# Designing an antibody Fv against a ketosteroid isomerase-like protein

The target is a ketosteroid isomerase-like protein from Actinomycetes.

Target sequence: MVTNRTDEFATALTALEGGGGLDTFLTVFADDVELHRPETQQELDGIDGARSFWRQYLGMFDEIRSDFSRVVDGPVGVLEWTSTGRLASGAPITYAGVSLLDFDDAGKVTRFATYFDTQAFGPTPAAS

Starting Fv, with VH and VL each numbered sequentially: VH: DVQLQESGPSLVKPSQTLSLTCSVTGDSETVNLWSWIRKFPGNRLEYMGYVNSKGSTYYNPSLKSRISITRDTSKNQYYLDLNSVTTEDTATYYCANYELEYWGQGTLVTVSA VL: DIVLTQSPATLSVTPGNSVSLSCRASQSVLLTLHWYQQKSHESPRLLIKYASVLASGIPSRFSGSGSGTDFTLSINSVETEDFGMYFCQQRYRAPWTFGGGTKLEIK

Predicted complex (target, then binder):
């Protein structure tokens, strides 16, 4: 079925989280993509940057699943989500956030910025 | 398999430019960012910066006015230039991939008059 | 900059005993804390990524724990090849920084 580009991204991310290949997921990004986590005071760019960005994301979790409560399509795509799973340490995690997406004419993501509740990654979980 | 090897002068005079080359074999340049790191006497490590496949760079702000990292994809080589060196720049210099999983052997550069 | 403080600076141990090395960050780095080993005349070697994930080829006697600001590297039943320097490193917030290191030496 025809879906908006933001919903297509959400589907691709769900597939990545479910064990899909990173190289397949990276095909959603434009060659000149910029990726931002503003609280880190750094940005990554290009497919190399996207690979590093998402490798870091996946590396924090033993398993993770995002549920999208709002998927807004437009000149800027918006995903409102809650993610549930386990940290790499084995501790349970639930946290929420918002991601913003820009697209080119071919529907590739040219900018990805994500904002989330970092307090969910607080003190060492009882996994000691 | 990715292998990295640093090369360049072992002695540089103050105020000159320190220039090093990282040669990469095992061809993963198109999918990686390549980094420079240095280790001072006394075991202090400093991340210097990286260059990506398109030539875009990130530099540690402590070095940004003096550092340049560049690449030559036809030679599988990455270059570090550090301008206006002082004796405080004496260190062992390493190249590595972005995730710091593959490291070169390191090359000691002494800055001395 | 995020400062990583490692303690102790030197740790003397008899082979076969277990040890723990501490790394404390000046502000939260979430789970983006990595551990490296460096033996004399060698390059650093990645041991633990993301606080607790063993890097490829690293023996299971190594383990990591922690999140936020307090992290621990544990070596269960230290072997003679384990002596050397251990560094923590954060890649959460630029500039990326290393701890000052812990020297693990034979008692």
């Amino acid at each position: 079925m025809v879906t908006n580009r933001t919903d297509e991204f959400a589907t691709a991310l769900t597939a990545l989280e479910g064990g899909g290949g990173l190289d397949t997921f990276l095909t959603v990004f434009a060659d000149d993509v910029e990726l931002h986590r503003p609280e880190t005071q750094q940005e990554l760019d290009g497919i190399d940057g996207a690979r590093s960005f998402w490798r870091q994301y996946l590396g924090m979790f033993d398993e993770i699943r995002s549920d999208f409560s709002r998927v807004v399509d437009g000149p800027v795509g918006v995903l409102e989500w809650t993610s549930t799973g386990r940290l790499a340490s084995g501790a349970p995690i639930t946290y929420a956030g918002v991601s913003l997406l820009d697209f080119d004419d071919a529907g590739k993501v040219t900018r990805f910025a994500t904002y989330f509740d970092t307090q969910a990654f607080g003190p060492t979980p009882a996994a000691s | 398999d990715v292998q990295l090897q640093e090369s360049g002068p072992s002695l540089v005079k103050p105020s000159q430019t320190l220039s090093l080359t990282c040669s990469v074999t095992g061809d993963s340049e198109t999918v990686n960012l390549w980094s420079w790191i240095r280790k001072f006497p006394g075991n202090r490590l400093e991340y210097m910066g990286y260059v990506n496949s398109k030539g875009s760079t990130y530099y540690n702000p402590s070095l940004k006015s003096r550092i340049s990292i560049t690449r030559d994809t036809s030679k599988n080589q990455y270059y570090l230039d550090l301008n206006s060196v002082t004796t405080e720049d004496t260190a062992t210099y390493y190249c590595a991939n972005y995730e710091l999983e593959y490291w070169g052997q390191g090359t000691l550069v002494t800055v001395s008059a | 900059d995020i400062v990583l403080t490692q303690s102790p600076a030197t740790l003397s141990v008899t082979p076969g005993n277990s040890v723990s090395l501490s790394c404390r960050a000046s502000q939260s780095v979430l789970l983006t804390l990595h551990w490296y080993q460096q033996k004399s005349h060698e390059s650093p070697r990645l041991l633990i990524k993301y606080a607790s994930v063993l890097a490829s080829g690293i023996p299971s006697r190594f383990s990591g724990s922690g999140s936020g600001t307090d992290f621990t590297l544990s070596i269960n039943s230290v072997e003679t090849e384990d002596f050397g320097m251990y560094f923590c490193q954060q890649r959460y917030r630029a500039p990326w920084t290393f701890g000052g290191g812990t020297k693990l030496e034979i008692k």

The structures and outcomes described here are predictions from a structural model, and none has been measured.

## The Asp48 helix and the light-chain contacts

VH L33P is predicted to boost binding. The leucine in CDR-H1 rests against the target's Asp48, on a helix, and proline does the same. The contacts don't explain the gain, though proline may help by stiffening the loop. This variant becomes the incumbent, the best design so far and the base for the next swap.

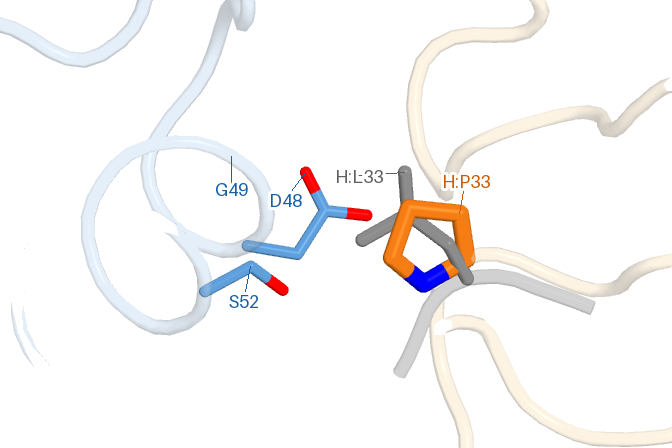
VH L33P near the target's Asp48, Gly49 and Ser52, with the old side chain gray, the new one orange and target residues blue. Here and below, any dashes link polar atoms that lie close in one sampled model; the text follows the consensus of the predictions, so the two can differ.

VH Y50S + VL L31F is strongly disfavored by the calculation. In the incumbent, VH Tyr50 only grazes the target's Glu43 and Leu44, while VL Leu31 nestles against its Met60 and Leu87. The variant cannot be placed reliably on the target. Phenylalanine may crowd that hydrophobic patch, or serine may leave a gap in VH, but the effects can't be separated. Neither swap is kept.

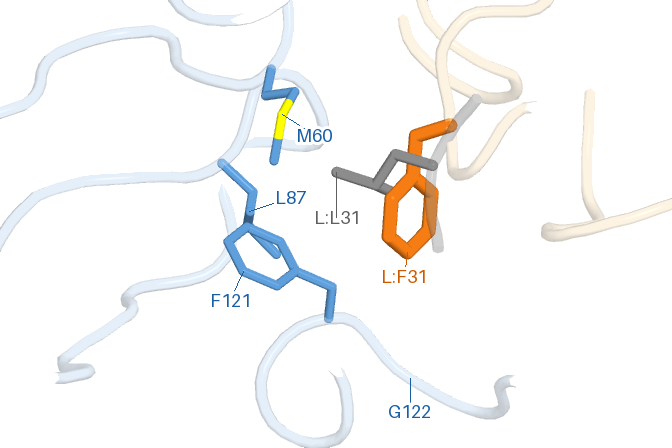
VL L31F with the target's Met60, Leu87, Phe121 and Gly122.

## The strand from Gln42 to Asp45

With VL R91S + A94Y, predicted affinity rises. In CDR-L3, Arg91 only brushes the target's Gln42 and Gln56, whereas Ser91 makes a backbone hydrogen bond to Gln42. VL Tyr94 keeps alanine's backbone-to-backbone bond with target Thr40 and adds packing against Gln42, although VL Trp96 loses its hydrogen bond to that glutamine. The loop may fit the strand more closely, but neither swap can claim the credit alone. Both enter the incumbent.

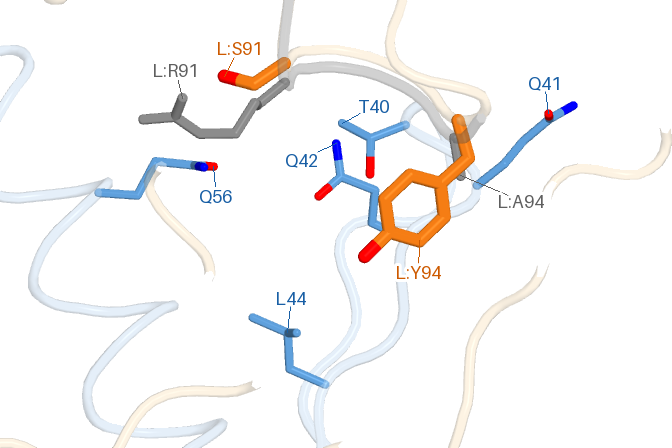
VL R91S + A94Y with the target's Thr40, Gln41, Gln42, Leu44 and Gln56.

VH S56K is expected to make a weaker binder. Ser56 in CDR-H2 hydrogen-bonds to the target's Asp45, and lysine replaces this with salt bridges to Glu43 and Asp45. However, VH Asn52 loses its bonds to Asp45, and VL Tyr94 loses its backbone bond to target Thr40. The new charge pairs apparently don't repay the disruption, so serine stays.

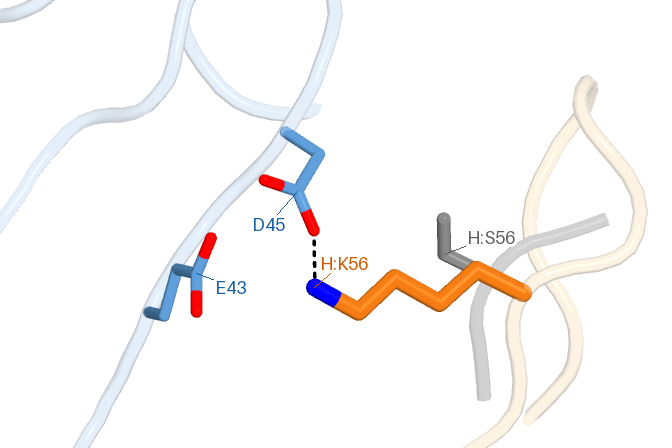
VH S56K beside the target's Glu43 and Asp45.

VL Y94L is predicted to diminish binding. Like tyrosine, leucine bonds through its backbone to the target's Thr40 and lies against Gln42, and VL Thr32 even gains contact with target Met60. These contacts don't account for the drop, though a flat ring may cover the glutamine better. The incumbent retains Tyr94.

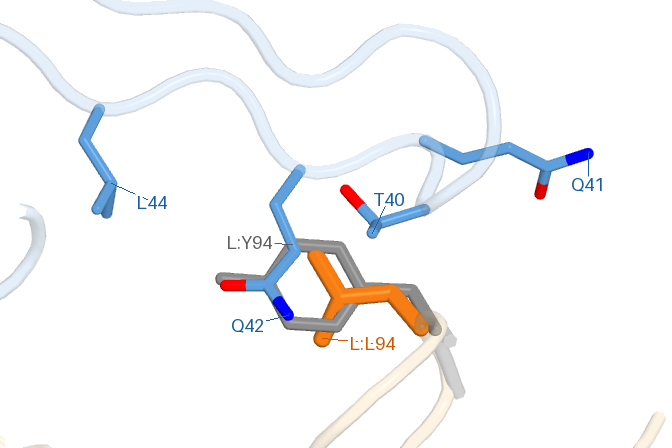
VL Y94L with the target's Thr40, Gln41, Gln42 and Leu44.

## Around Phe121 and Thr40

Predicted affinity falls sharply with VL L30Y + R93S. In the incumbent, VL Leu30 sits against the target's Thr118 and Phe121, while VL Arg93 lies along Thr40 and Gln41 and hydrogen-bonds to the Glu39 backbone. The model finds no dependable pose for the variant. Tyrosine could be too bulky, or serine too short to stand in for arginine, and the pair is discarded.

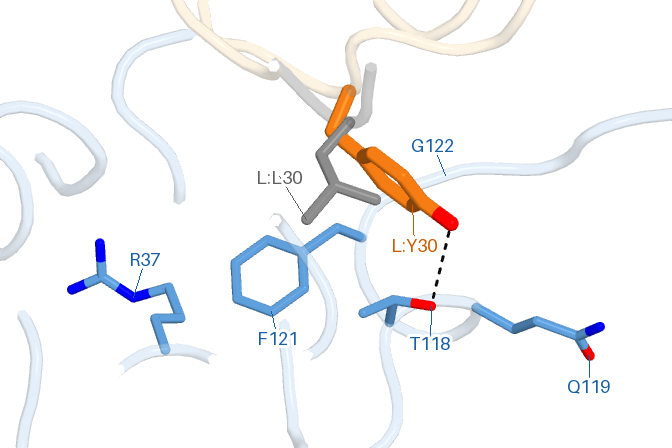
VL L30Y with the target's Arg37, Thr118, Gln119, Phe121 and Gly122.

VL Y94D is predicted to be very harmful. Aspartate preserves the backbone bond to the target's Thr40, touches Gln41 as well as Gln42, and adds a hydrogen bond to the Gln42 backbone. VH Asn32 also gains contact with target Asp48. The likely cost is a negative charge on a stretch that already carries Glu39, Glu43 and Asp45. Since neutral leucine also falls short, losing the ring may matter too. Tyr94 stays.

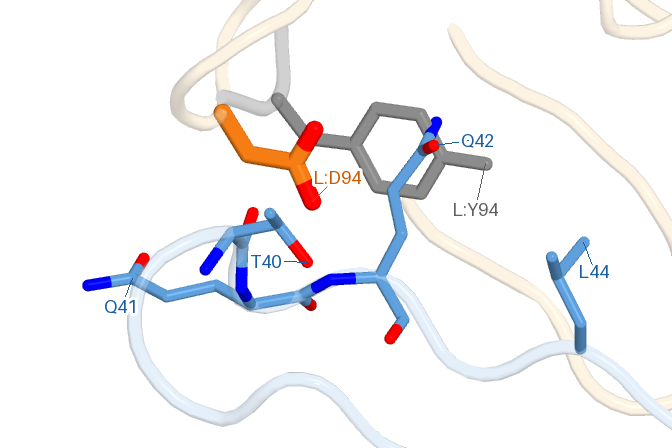
VL Y94D with the target's Thr40, Gln41, Gln42 and Leu44.

## Arg55 and the acidic patches

VH E99T is expected to be a much weaker binder. Glu99 in CDR-H3 forms a salt bridge with Arg55 on a target helix. Threonine is shorter and uncharged, and with it the complex has no trustworthy pose. This suggests that the bridge helps anchor the Fv, and the glutamate remains.

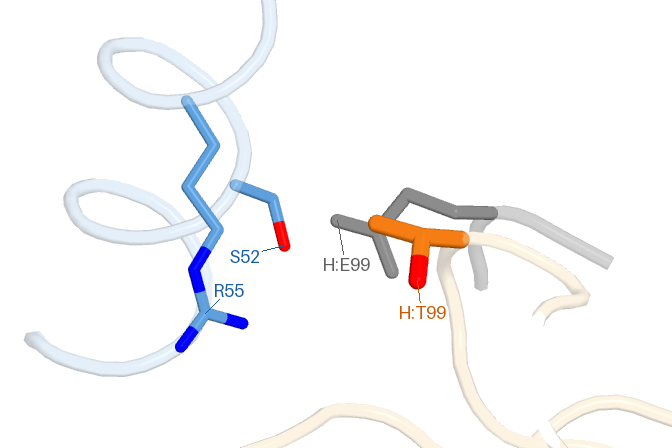
VH E99T with the target's Ser52 and Arg55.

The calculation disfavors VH K54H + VL R93H. VH Lys54 leans on the target's Gly46, while histidine only skims Asp31 and the stretch from Gly46 to Asp48. VL His93 keeps arginine's packing on target Thr40 and Gln41 but lacks its bond to the Glu39 backbone. Both swaps give up positive charge near acidic residues, so either could be responsible. The incumbent is unchanged.

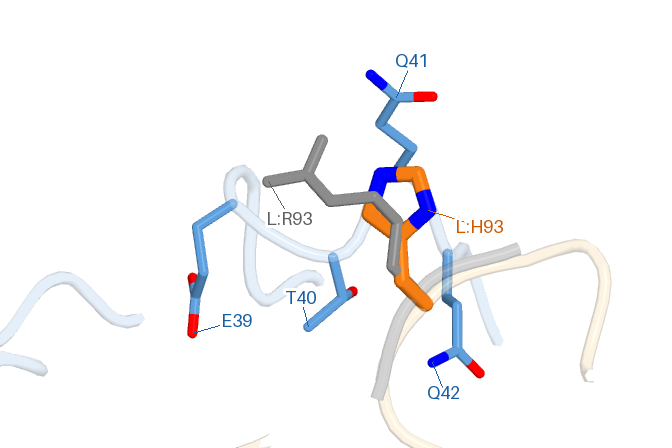
VL R93H with the target's Glu39, Thr40, Gln41 and Gln42.

## The heavy chain around Asp45

VH P33Y + S56M is predicted to be harmful. Pro33 makes only glancing contact with the target's Asp48 and Ser52 in the incumbent. Tyrosine reaches Leu44, Asp48 and Gly49 and bonds to the Asp45 backbone, while VL Leu31 gains contact with target Phe121. But VH Met56 merely rests on Asp45, without serine's hydrogen bond. VH Asn52 also loses its bonds to Asp45, and VH Ser53 its backbone bond to Asp48. The extra packing seems a poor trade for this polar network, and both swaps are dropped.

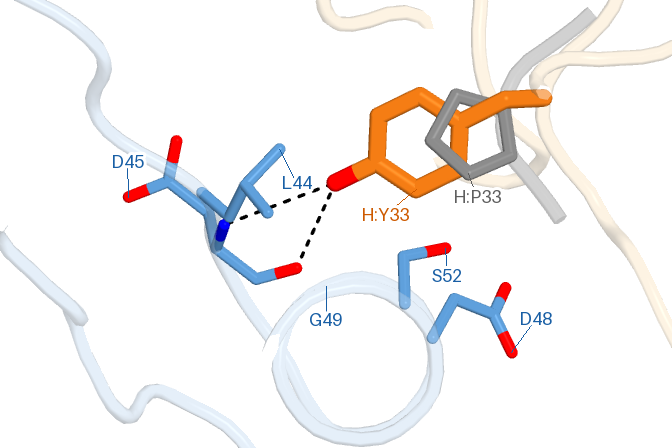
VH P33Y with the target's Leu44, Asp45, Asp48, Gly49 and Ser52.

With VH N52D, predicted affinity falls steeply. Asn52 hydrogen-bonds to both the backbone and the side chain of the target's Asp45. Aspartate has nearly the same shape, but it lacks the amide donor and puts one negative charge beside another. VH Ser56 loses its bond to Asp45 as well. Repulsion is the probable cause, and asparagine stays.

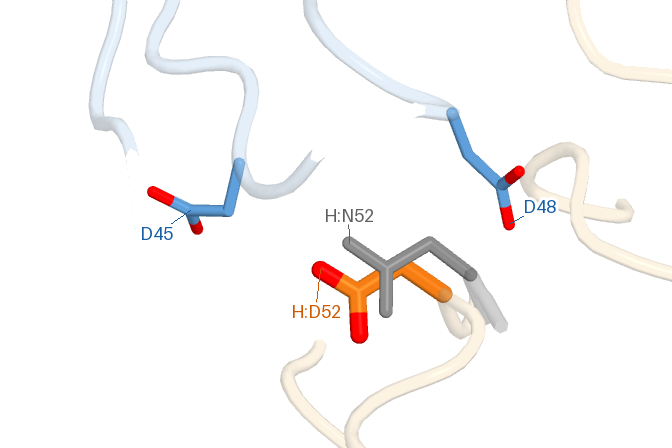
VH N52D next to the target's Asp45 and Asp48.

VH Y50F is predicted to diminish binding greatly. Tyrosine has only a light touch on the target's Glu43 and Leu44, and phenylalanine has no lasting contact at all. So small a change in contacts hardly explains the result. The hydroxyl, also missing in the earlier serine variant's shortened side chain at this distance from the backbone, may support the local structure. Tyr50 is retained.

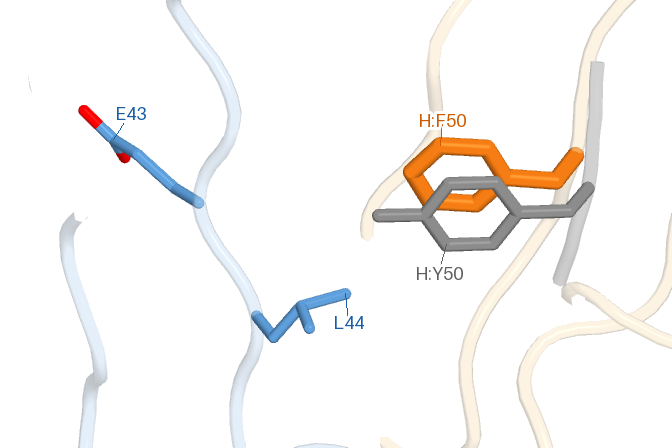
VH Y50F near the target's Glu43 and Leu44.

## The Ser89 loop and the heavy-chain loops

VL S52A is favored by the calculation. The serine in CDR-L2 touches Ser89 in a target loop and hydrogen-bonds to its backbone. Alanine gives up the bond and keeps the packing. Perhaps that bond never repaid the cost of stripping water from the hydroxyl. Ala52 joins the incumbent.

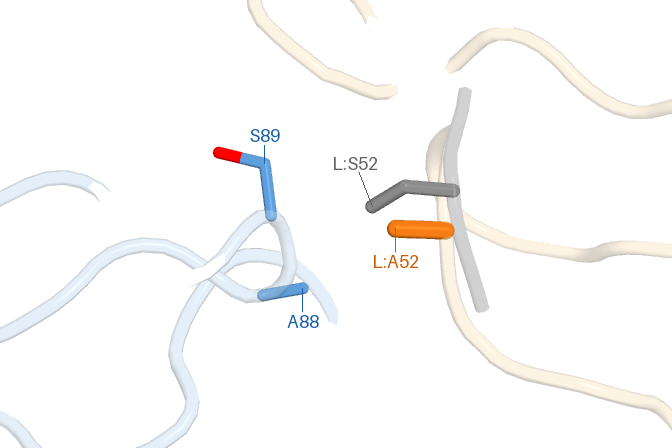
VL S52A with the target's Ala88 and Ser89.

VH S56K, now on the incumbent carrying VL Ala52, is predicted to diminish binding. Lysine trades serine's hydrogen bond with the target's Asp45 for packing and a salt bridge, while VH Asn52 loses its bond to the Asp45 backbone. Every longer side chain tried here comes with a disturbed Asn52, suggesting that a small residue suits the spot. Ser56 stays.

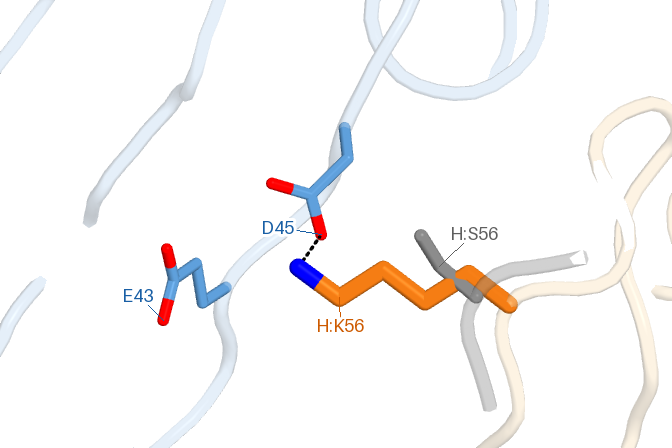
VH S56K with the target's Glu43 and Asp45.

VH E29I is predicted to be highly harmful. Glu29 in CDR-H1 has no persistent contact with the target, yet the isoleucine variant yields no reliable pose. The interface offers no explanation, although the shape of the loop could be affected. The swap is not kept.

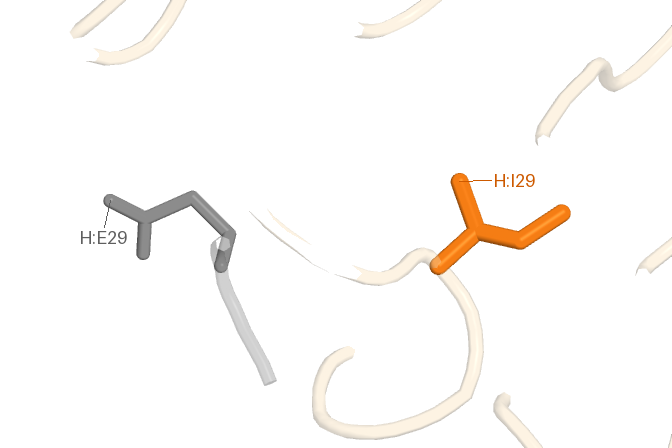
VH E29I laid onto the incumbent's pose, with no target residue close enough to draw.

## What the target wants

The best design overall carries VH L33P and VL S52A + R91S + A94Y. It is expected to be a much stronger binder than the starting Fv, and its interface is modelled with confidence.

Final sequence: VH: DVQLQESGPSLVKPSQTLSLTCSVTGDSETVNPWSWIRKFPGNRLEYMGYVNSKGSTYYNPSLKSRISITRDTSKNQYYLDLNSVTTEDTATYYCANYELEYWGQGTLVTVSA VL: DIVLTQSPATLSVTPGNSVSLSCRASQSVLLTLHWYQQKSHESPRLLIKYAAVLASGIPSRFSGSGSGTDFTLSINSVETEDFGMYFCQQSYRYPWTFGGGTKLEIK

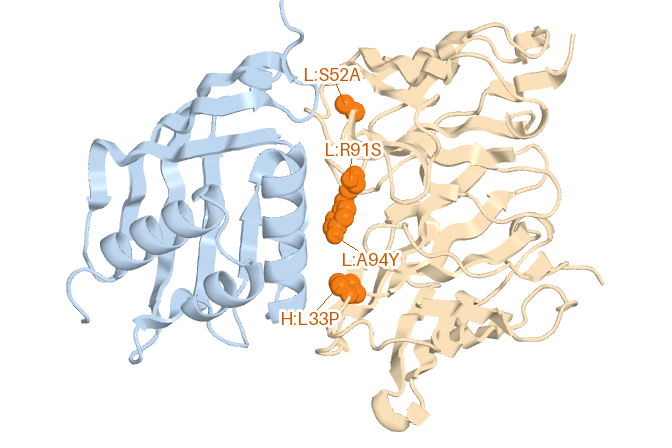
The whole final complex, with the target pale blue, the binder pale orange and side chains that differ from the start as orange spheres.

On VH, the predictions favor small, neutral hydrogen-bonding residues facing the target's Asp45 and Asp48: Asn52, Ser53 and Ser56. They also favor proline at 33, tyrosine at 50, and a glutamate at 99 to pair with target Arg55.

On VL, they favor Ser91 with an aromatic Tyr94 along the target's Thr40 to Gln42, and a small, nonpolar Ala52 against Ser89. VL Leu30 and Leu31 cover the hydrophobic patch around target Met60, Leu87 and Phe121, and VL Arg93 lies along Thr40 and Gln41. These residues look worth keeping, though they are only ever changed in paired swaps.

The predictions argue against negative charge at VH 52 or VL 94, and against long side chains at VH 56. They also discourage treating VH Glu29 or Tyr50 as free to change just because they make little or no contact with the target.